Changing a minibinder against a plant FBD domain-containing protein

The target is an FBD domain-containing protein from Ericales, or possibly one domain of it.

Target sequence: MVPIFVSLLYWQKLKIFEARISPDVGCLVISQLADWCKNMTEIRLHGSVLMEREVTCLVEGLSGLKILDVCESTLSCAALGIMLDGRLKCVREINVLHCKFVGNNGEDARADYLDFRVFRDEMLEKACGMKSLKKFVHCLEGTCLHCKNRSSENK

Starting binder sequence: MFVIEKERKSNNGIIVRVYDDEKEPVAIAYFDEEKGSLRIIFDPSVDDELVLEALDEIFEYVEE

A model of the two together, with the target as the first chain:
């Protein structure tokens, strides 16, 4: 591992981290923040790719987070389930607006209408079950123009 | 090899600018010491290997 975060020993004061991080860097960055930035309350990773591994690092290592904002990112469906499984005991806001959701096979979760409805309903139910969560920002309904335009451009 | 410029913009604000050896921008980081807030913006053309190297440089120079 590269000594990317050696100076993080001095970052005990870091509370808010915001960056746009590529897929291969995400778990490394999250792990280092979790190891060294114990007072972290807010993470914003816009336009990132977050799979089960990255999100597991988040919920296990930064369980004191109050705000998790990953808008315009690519998320696995399982990763969203992990975000909402209750391990983030202090989280007040989760933002997944305009995210692309991918299934187990890497397929766009929005491609199958019935399967996506099941996924949507499950995630909304999990979010409602989180007592600390006051704000869940999303476009899981099938009417988001931003997400529809993204699908057209990719195809 | 990166070229790093560090500048104090206010009582609590530090800006770190990262350039490659061709003087092309790689990243800019805004650190707010009072809030404990670090915001990093990478140039869209920077690939993953450069992101990791730039992160290391930014953290090394954003101190105290």
């Amino acid at each position: 591992m590269v000594p990317i975060f050696v100076s993080l020993l001095y970052w005990q004061k870091l509370k808010i981290f915001e960056a746009r991080i590529s897929p291969d860097v995400g778990c490394l960055v999250i792990s280092q923040l979790a190891d060294w930035c114990k007072n972290m309350t807010e993470i914003r990773l816009h336009g990132s790719v977050l799979m089960e591994r990255e999100v597991t690092c988040l919920v296990e290592g930064l369980s004191g987070l109050k705000i998790l904002d990953v808008c315009e990112s690519t998320l696995s469906c399982a990763a969203l389930g992990i975000m909402l499984d209750g391990r983030l005991k202090c989280v007040r806001e989760i933002n997944v607006l305009h995210c692309k959701f991918v299934g187990n096979n890497g397929e766009d979760a929005r491609a199958d209408y019935l399967d996506f409805r099941v996924f949507r309903d499950e995630m909304l139910e999990k979010a409602c079950g989180m007592k600390s969560l006051k704000k869940f920002v999303h476009c899981l309904e099938g009417t988001c123009l931003h997400c529809k335009n993204r699908s057209s451009e990719n195809k | 090899m990166f070229v790093i410029e560090k500048e104090r913009k206010s009582n609590n604000g530090i800006i770190v600018r990262v350039y490659d050896d061709e003087k092309e921008p790689v990243a800019i980081a805004y650190f707010d010491e009072e809030k404990g807030s670090l915001r990093i913006i990478f140039d869209p053309s920077v690939d993953d290997e450069l992101v990791l190297e730039a992160l290391d440089e930014i953290f090394e120079y954003v101190e105290e």

All structures and outcomes here come from computation rather than measurement.

1. Q: Is the binder's Asp56→Phe variant predicted to bind better or worse than the starting design? A: Neither; about the same. This helix position trades contact with the target's Ile4 for Met1 and Pro3, while binder Leu52 moves from target Ile4 to Leu28. The aromatic ring seems to exchange contacts without adding much, so the starting design remains the running best.

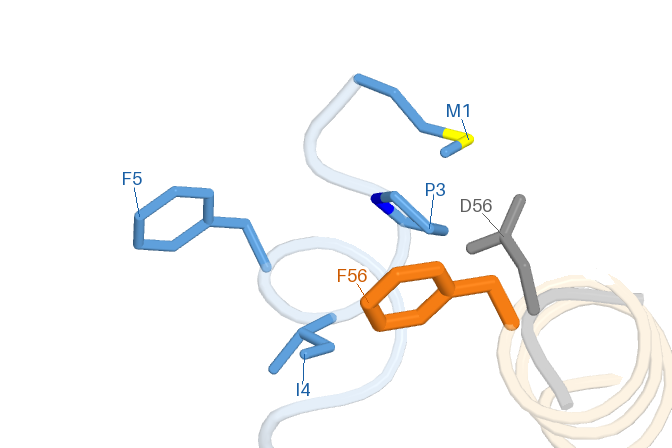
Asp56→Phe near target Met1, Pro3, Ile4 and Phe5, with the old side chain gray, the new one orange and target residues blue. These views use one predicted model apiece and draw its polar contacts as dashes; some don't hold up in repeat predictions, and the text doesn't count them.

2. Q: Does Leu55→Glu + Phe59→Tyr make a better predicted binder? A: No, a far worse one, with no reliable placement on the target. Binder Leu55 had grazed target Ile4 and Val29, and Phe59 had nestled against target Phe5, Leu8 and Trp11. A charge and a hydroxyl may both be costly on this oily surface, but their effects cannot be separated.

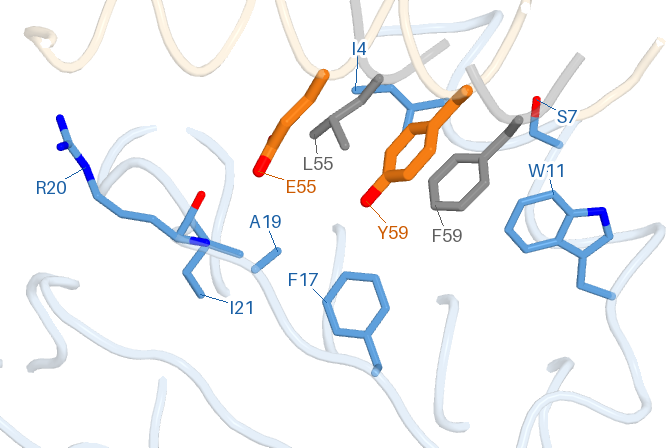
Leu55→Glu + Phe59→Tyr, with target residues including Ile4, Ser7, Trp11 and Phe17.

3. Q: Compared with the running best, does Phe31→Pro + Leu52→Met improve predicted binding? A: No, it is on a par. Proline gives up the binder strand's contact with target Trp11, while methionine keeps target Ile4 and Val25 and adds Leu28. The effects may be small or may cancel, and neither change is kept.

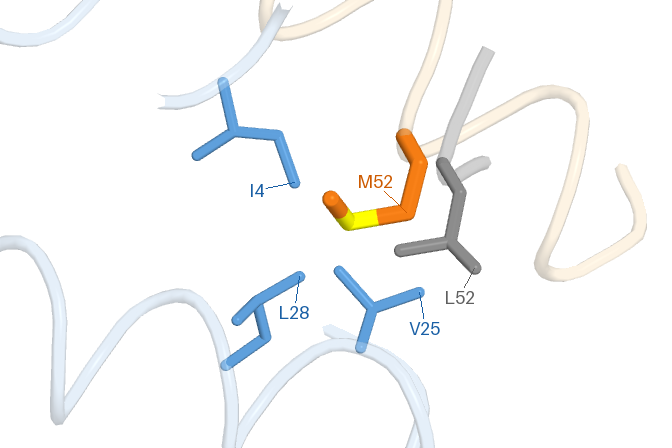
Leu52→Met beside target Ile4, Val25 and Leu28.

4. Q: Does predicted binding rise after Gly36→Gln? A: Yes, it rises sharply. Glycine, in the binder strand that pairs with the target, offered only backbone hydrogen bonds to target Lys15 and Ile16. Glutamine keeps these and lays a side chain against the target's Lys13, Leu14 and Lys15, probably filling unused space along that loop. Binder Phe59 also gains a hydrogen bond with target Trp11 involving the backbone, and binder Leu52 moves from target Ile4 to Phe5. This becomes the running best.

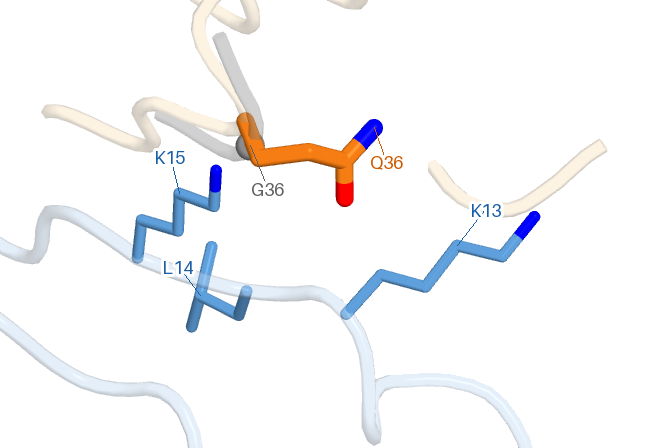
Gly36→Gln beside target Lys13, Leu14 and Lys15.

5. Q: With Phe59→Gln, would the predicted result be a stronger or weaker binder? A: Much weaker. Glutamine still reaches target Trp11 and now meets Ser7 and Tyr10, but loses Phe5, Leu8 and the hydrogen bond to Trp11. A polar amide appears to be a poor substitute for a ring in this hydrophobic patch.

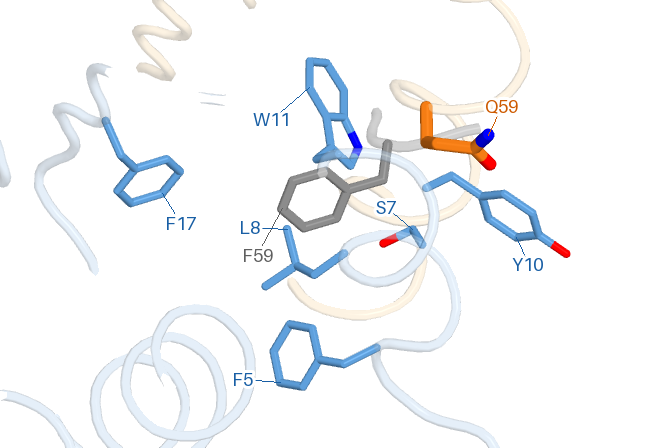
Phe59→Gln among target Phe5, Ser7, Leu8, Tyr10, Trp11 and Phe17.

6. Q: Is predicted binding increased, decreased or unchanged by Phe42→His + Phe59→Tyr? A: Greatly decreased, and the binder shifts on the target. Histidine replaces the strand's packing against target Ile21 with a hydrogen bond to the backbone of target Arg20. Tyrosine lies against target Tyr10 and Trp11, away from Phe5 and Leu8. Both tyrosine designs fare badly, suggesting the hydroxyl fits poorly, although each carries a second change.

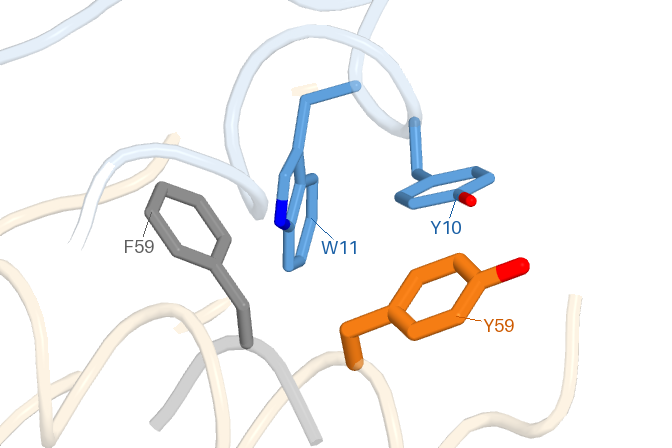
Phe59→Tyr near target Tyr10 and Trp11, with the old binder overlaid on the new pose.

7. Q: Should the Leu38→Ile + Arg39→Met variant be expected to bind better or worse than the running best? A: Worse. Isoleucine preserves the strand's backbone bonds and contact with target Phe17, but trades Trp11 for Leu14. Methionine still touches target Glu18, without arginine's complementary charge. Binder Ile40, Val51 and Phe59 also lose contact with target Phe17, Val25 and Phe5, respectively. Either the altered branching or the missing charge could be responsible.

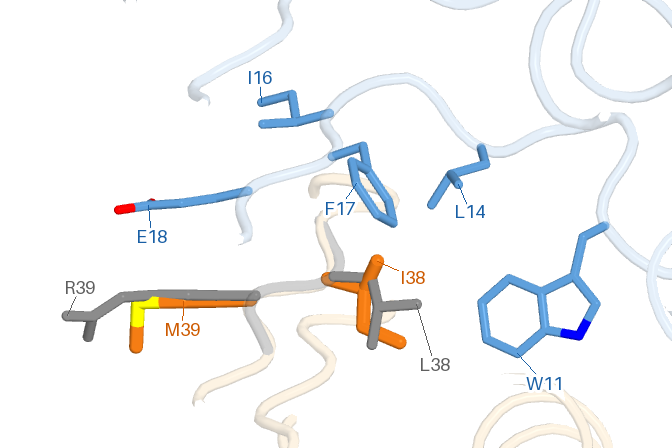
Leu38→Ile + Arg39→Met with target Trp11, Leu14, Ile16, Phe17 and Glu18.

8. Q: Does Leu38→Arg + Phe42→Tyr make a better predicted binder? A: No, a far worse one, for which no convincing bound arrangement emerges. Leucine had rested against target Trp11 and Phe17, and phenylalanine against target Ile21. Burying arginine's charge there is a plausible cause, though the tyrosine may contribute.

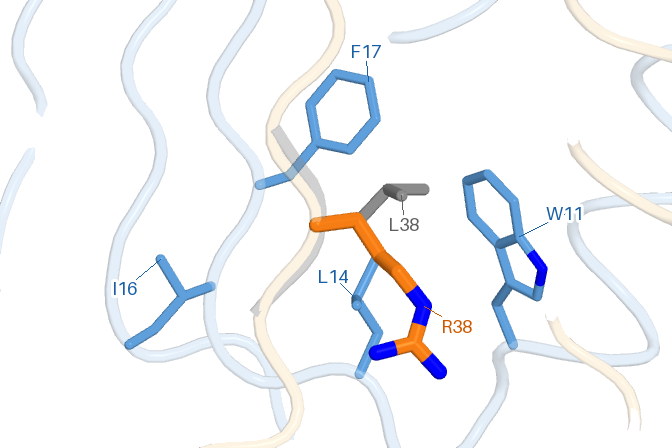
Leu38→Arg with target Trp11, Leu14, Ile16 and Phe17.

9. Q: Against the running best, has predicted binding improved with Val51→Gln + Glu63→Ala? A: Yes, it has. Glutamine retains valine's contact with target Val25 and adds hydrogen bonds to target Ser22, including its backbone. Alanine, near the binder's end, keeps target Trp11 but leaves Tyr10. The new bonds are a likely benefit, yet removing the acid could help too. Both changes enter the running best.

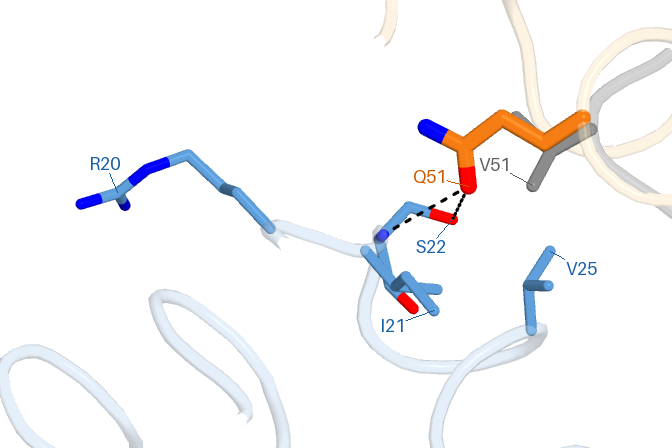
Val51→Gln beside target Arg20, Ile21, Ser22 and Val25.

10. Q: Does predicted binding rise after Lys35→Arg + Phe59→Met? A: No, it falls. Like lysine, arginine in this binder loop only brushes target Lys15 and Ile16. Methionine holds target Leu8 and Trp11 but loses Phe5, and binder Gln51 slips off target Val25. The contacts make the missing ring the likelier cause.

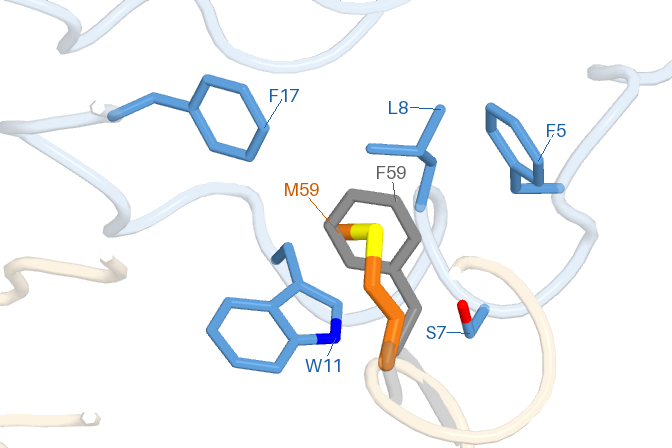
Phe59→Met among target Phe5, Ser7, Leu8, Trp11 and Phe17.

11. Q: Would Ser37→Ala give a stronger or weaker predicted binder? A: Neither; it is comparable to before. Both small side chains lie against target Ile16, so the hydroxyl seems dispensable at this strand position. The running best keeps serine.

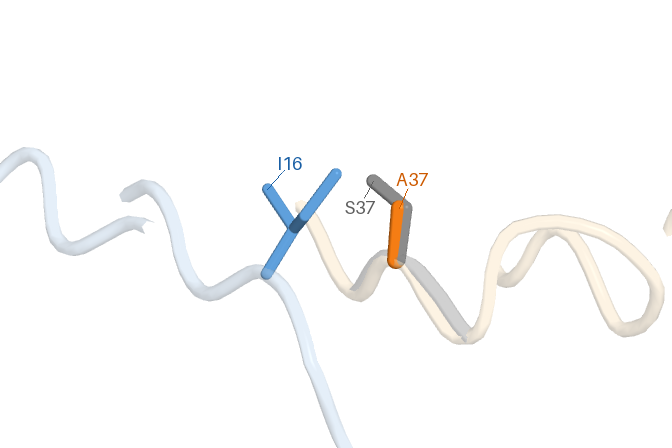
Ser37→Ala beside target Ile16.

12. Q: Is predicted binding increased, decreased or unchanged by Phe59→Met alone? A: Decreased. Contact with target Phe5 again disappears, while Leu8, Trp11 and the hydrogen bond remain. This change is therefore enough to cause a decline without Lys35→Arg. Methionine does less harm than glutamine did, suggesting that hydrophobicity helps but the flat ring fills the site best.

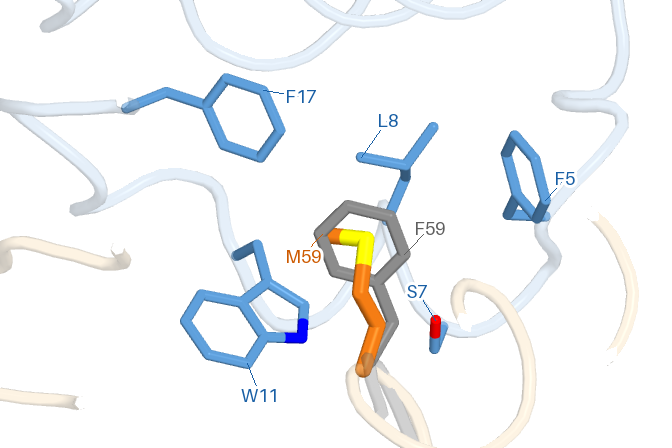
Phe59→Met alone, with target Phe5, Ser7, Leu8, Trp11 and Phe17.

13. Q: Is the Lys35→Glu + Ile40→Val variant expected to bind better or worse than the running best? A: Worse. Glutamate remains at the fringe of target Lys15 and Ile16. Valine, one carbon shorter than isoleucine, keeps the backbone pairing with target Glu18 but no longer reaches Phe17. Binder Gln51 loses a hydrogen bond to target Ser22, while binder Leu52 picks up target Leu28. Looser strand packing may explain the drop, though the charge reversal is not tested separately.

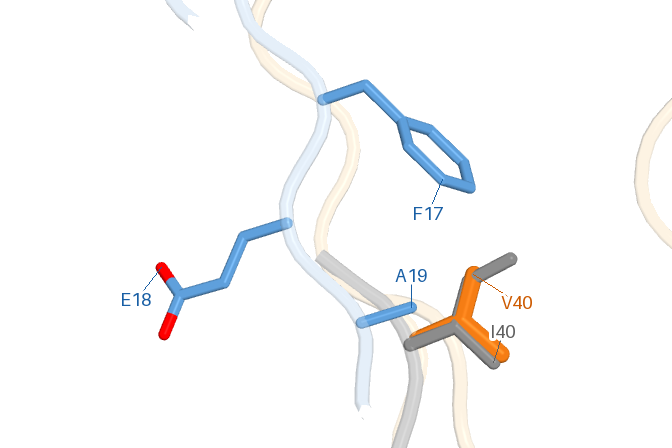
Ile40→Val beside target Phe17, Glu18 and Ala19.

14. Q: Does Ile4→Val + Leu52→Ile make a better predicted binder? A: No, it is essentially no different. The binder's position 4 has no lasting contact with the target in either form. Isoleucine at 52 keeps target Phe5 and Val25 and adds Leu28, without evident benefit. Neither change is kept.

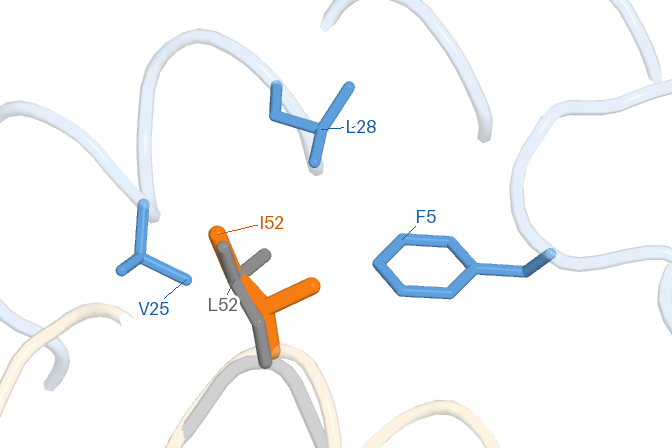
Leu52→Ile beside target Phe5, Val25 and Leu28.

15. Q: Compared with the running best, does Leu52→Ile alone improve predicted binding? A: No, it is on a par. This time isoleucine touches target Val25 and Leu28 but lets go of Phe5. The position appears tolerant of similarly sized hydrophobic side chains, and leucine stays.

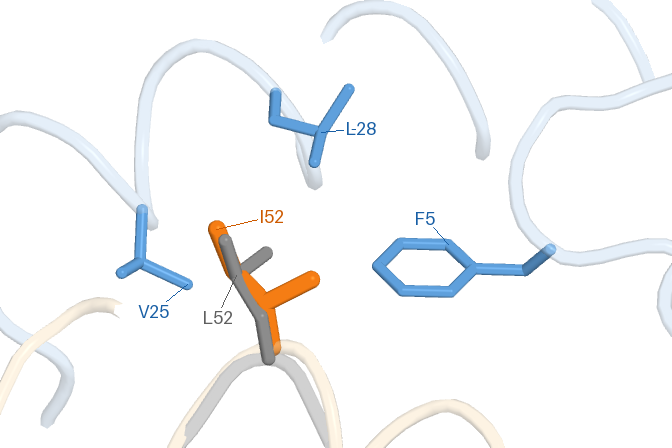
Leu52→Ile alone, with target Phe5, Val25 and Leu28.

16. Q: Does predicted binding rise after Arg39→Gln + Phe42→Lys? A: No, it falls steeply. Glutamine still lies against target Glu18, and lysine meets target Ile21, where phenylalanine only skimmed Arg20 and Ile21. These contacts do not explain so large a drop. Removing a positive charge near target Glu18, or adding one near target Arg20, might matter.

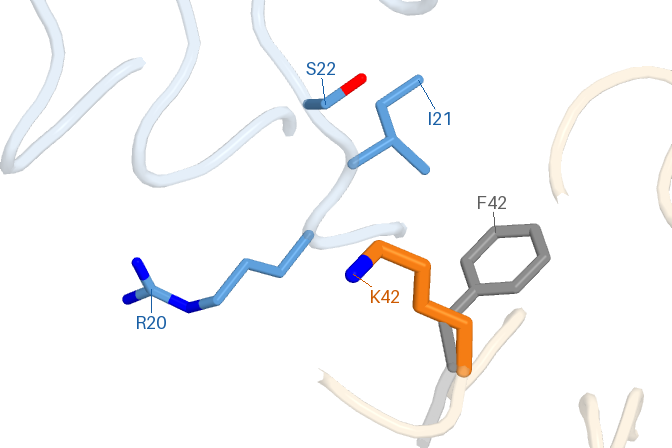
Phe42→Lys beside target Arg20, Ile21 and Ser22.

17. Q: Would Gln36→Met give a stronger or weaker predicted binder? A: Weaker. Methionine keeps the contacts with target Lys13, Leu14 and Lys15 and the backbone pairing. Elsewhere, binder Leu38 loses target Trp11 and binder Gln51 loses a hydrogen bond to target Ser22. A polar amide may suit this lysine-rich loop better, though the local contacts do not show why.

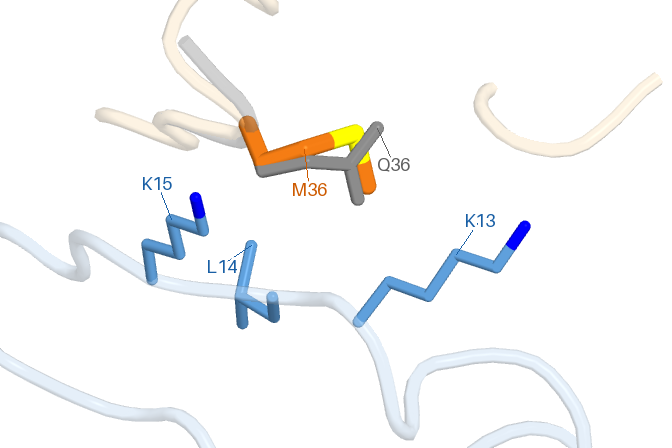
Gln36→Met beside target Lys13, Leu14 and Lys15.

The overall best is the design from trial 9, carrying Gly36→Gln + Val51→Gln + Glu63→Ala. It is predicted to bind far better than the starting design, and its interface is modelled with confidence.

Final binder sequence: MFVIEKERKSNNGIIVRVYDDEKEPVAIAYFDEEKQSLRIIFDPSVDDELQLEALDEIFEYVAE

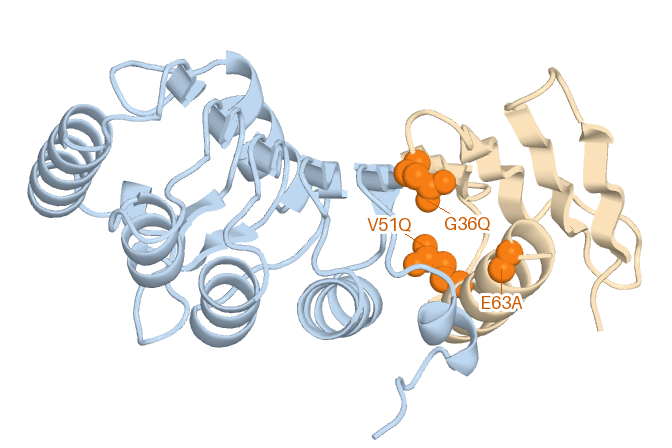
The whole final complex, with the target pale blue, the binder pale orange and side chains that differ from the start as orange spheres.

For this target, the predictions favor a binder strand that pairs through its backbone with target Lys15, Ile16 and Glu18. Along that strand, they prefer glutamine at 36 against the target's Lys13 to Lys15 loop. They also favor keeping Leu38 and Ile40 against target Phe17, Arg39 beside target Glu18, and Phe42 near target Ile21, although those four positions are changed only in combinations.

On the binder helix, the predictions favor Phe59 against target Phe5, Leu8 and Trp11, and Gln51 hydrogen bonding to target Ser22, a change tested only together with Ala63. Binder position 52 accepts leucine, isoleucine or methionine, 37 accepts serine or alanine, and a ring at 56 brings no clear gain. The results argue against replacing the phenylalanine at 59, putting charges at binder positions 38 or 55 where they face hydrophobic surface, and shortening the side chain that reaches from 40 to target Phe17.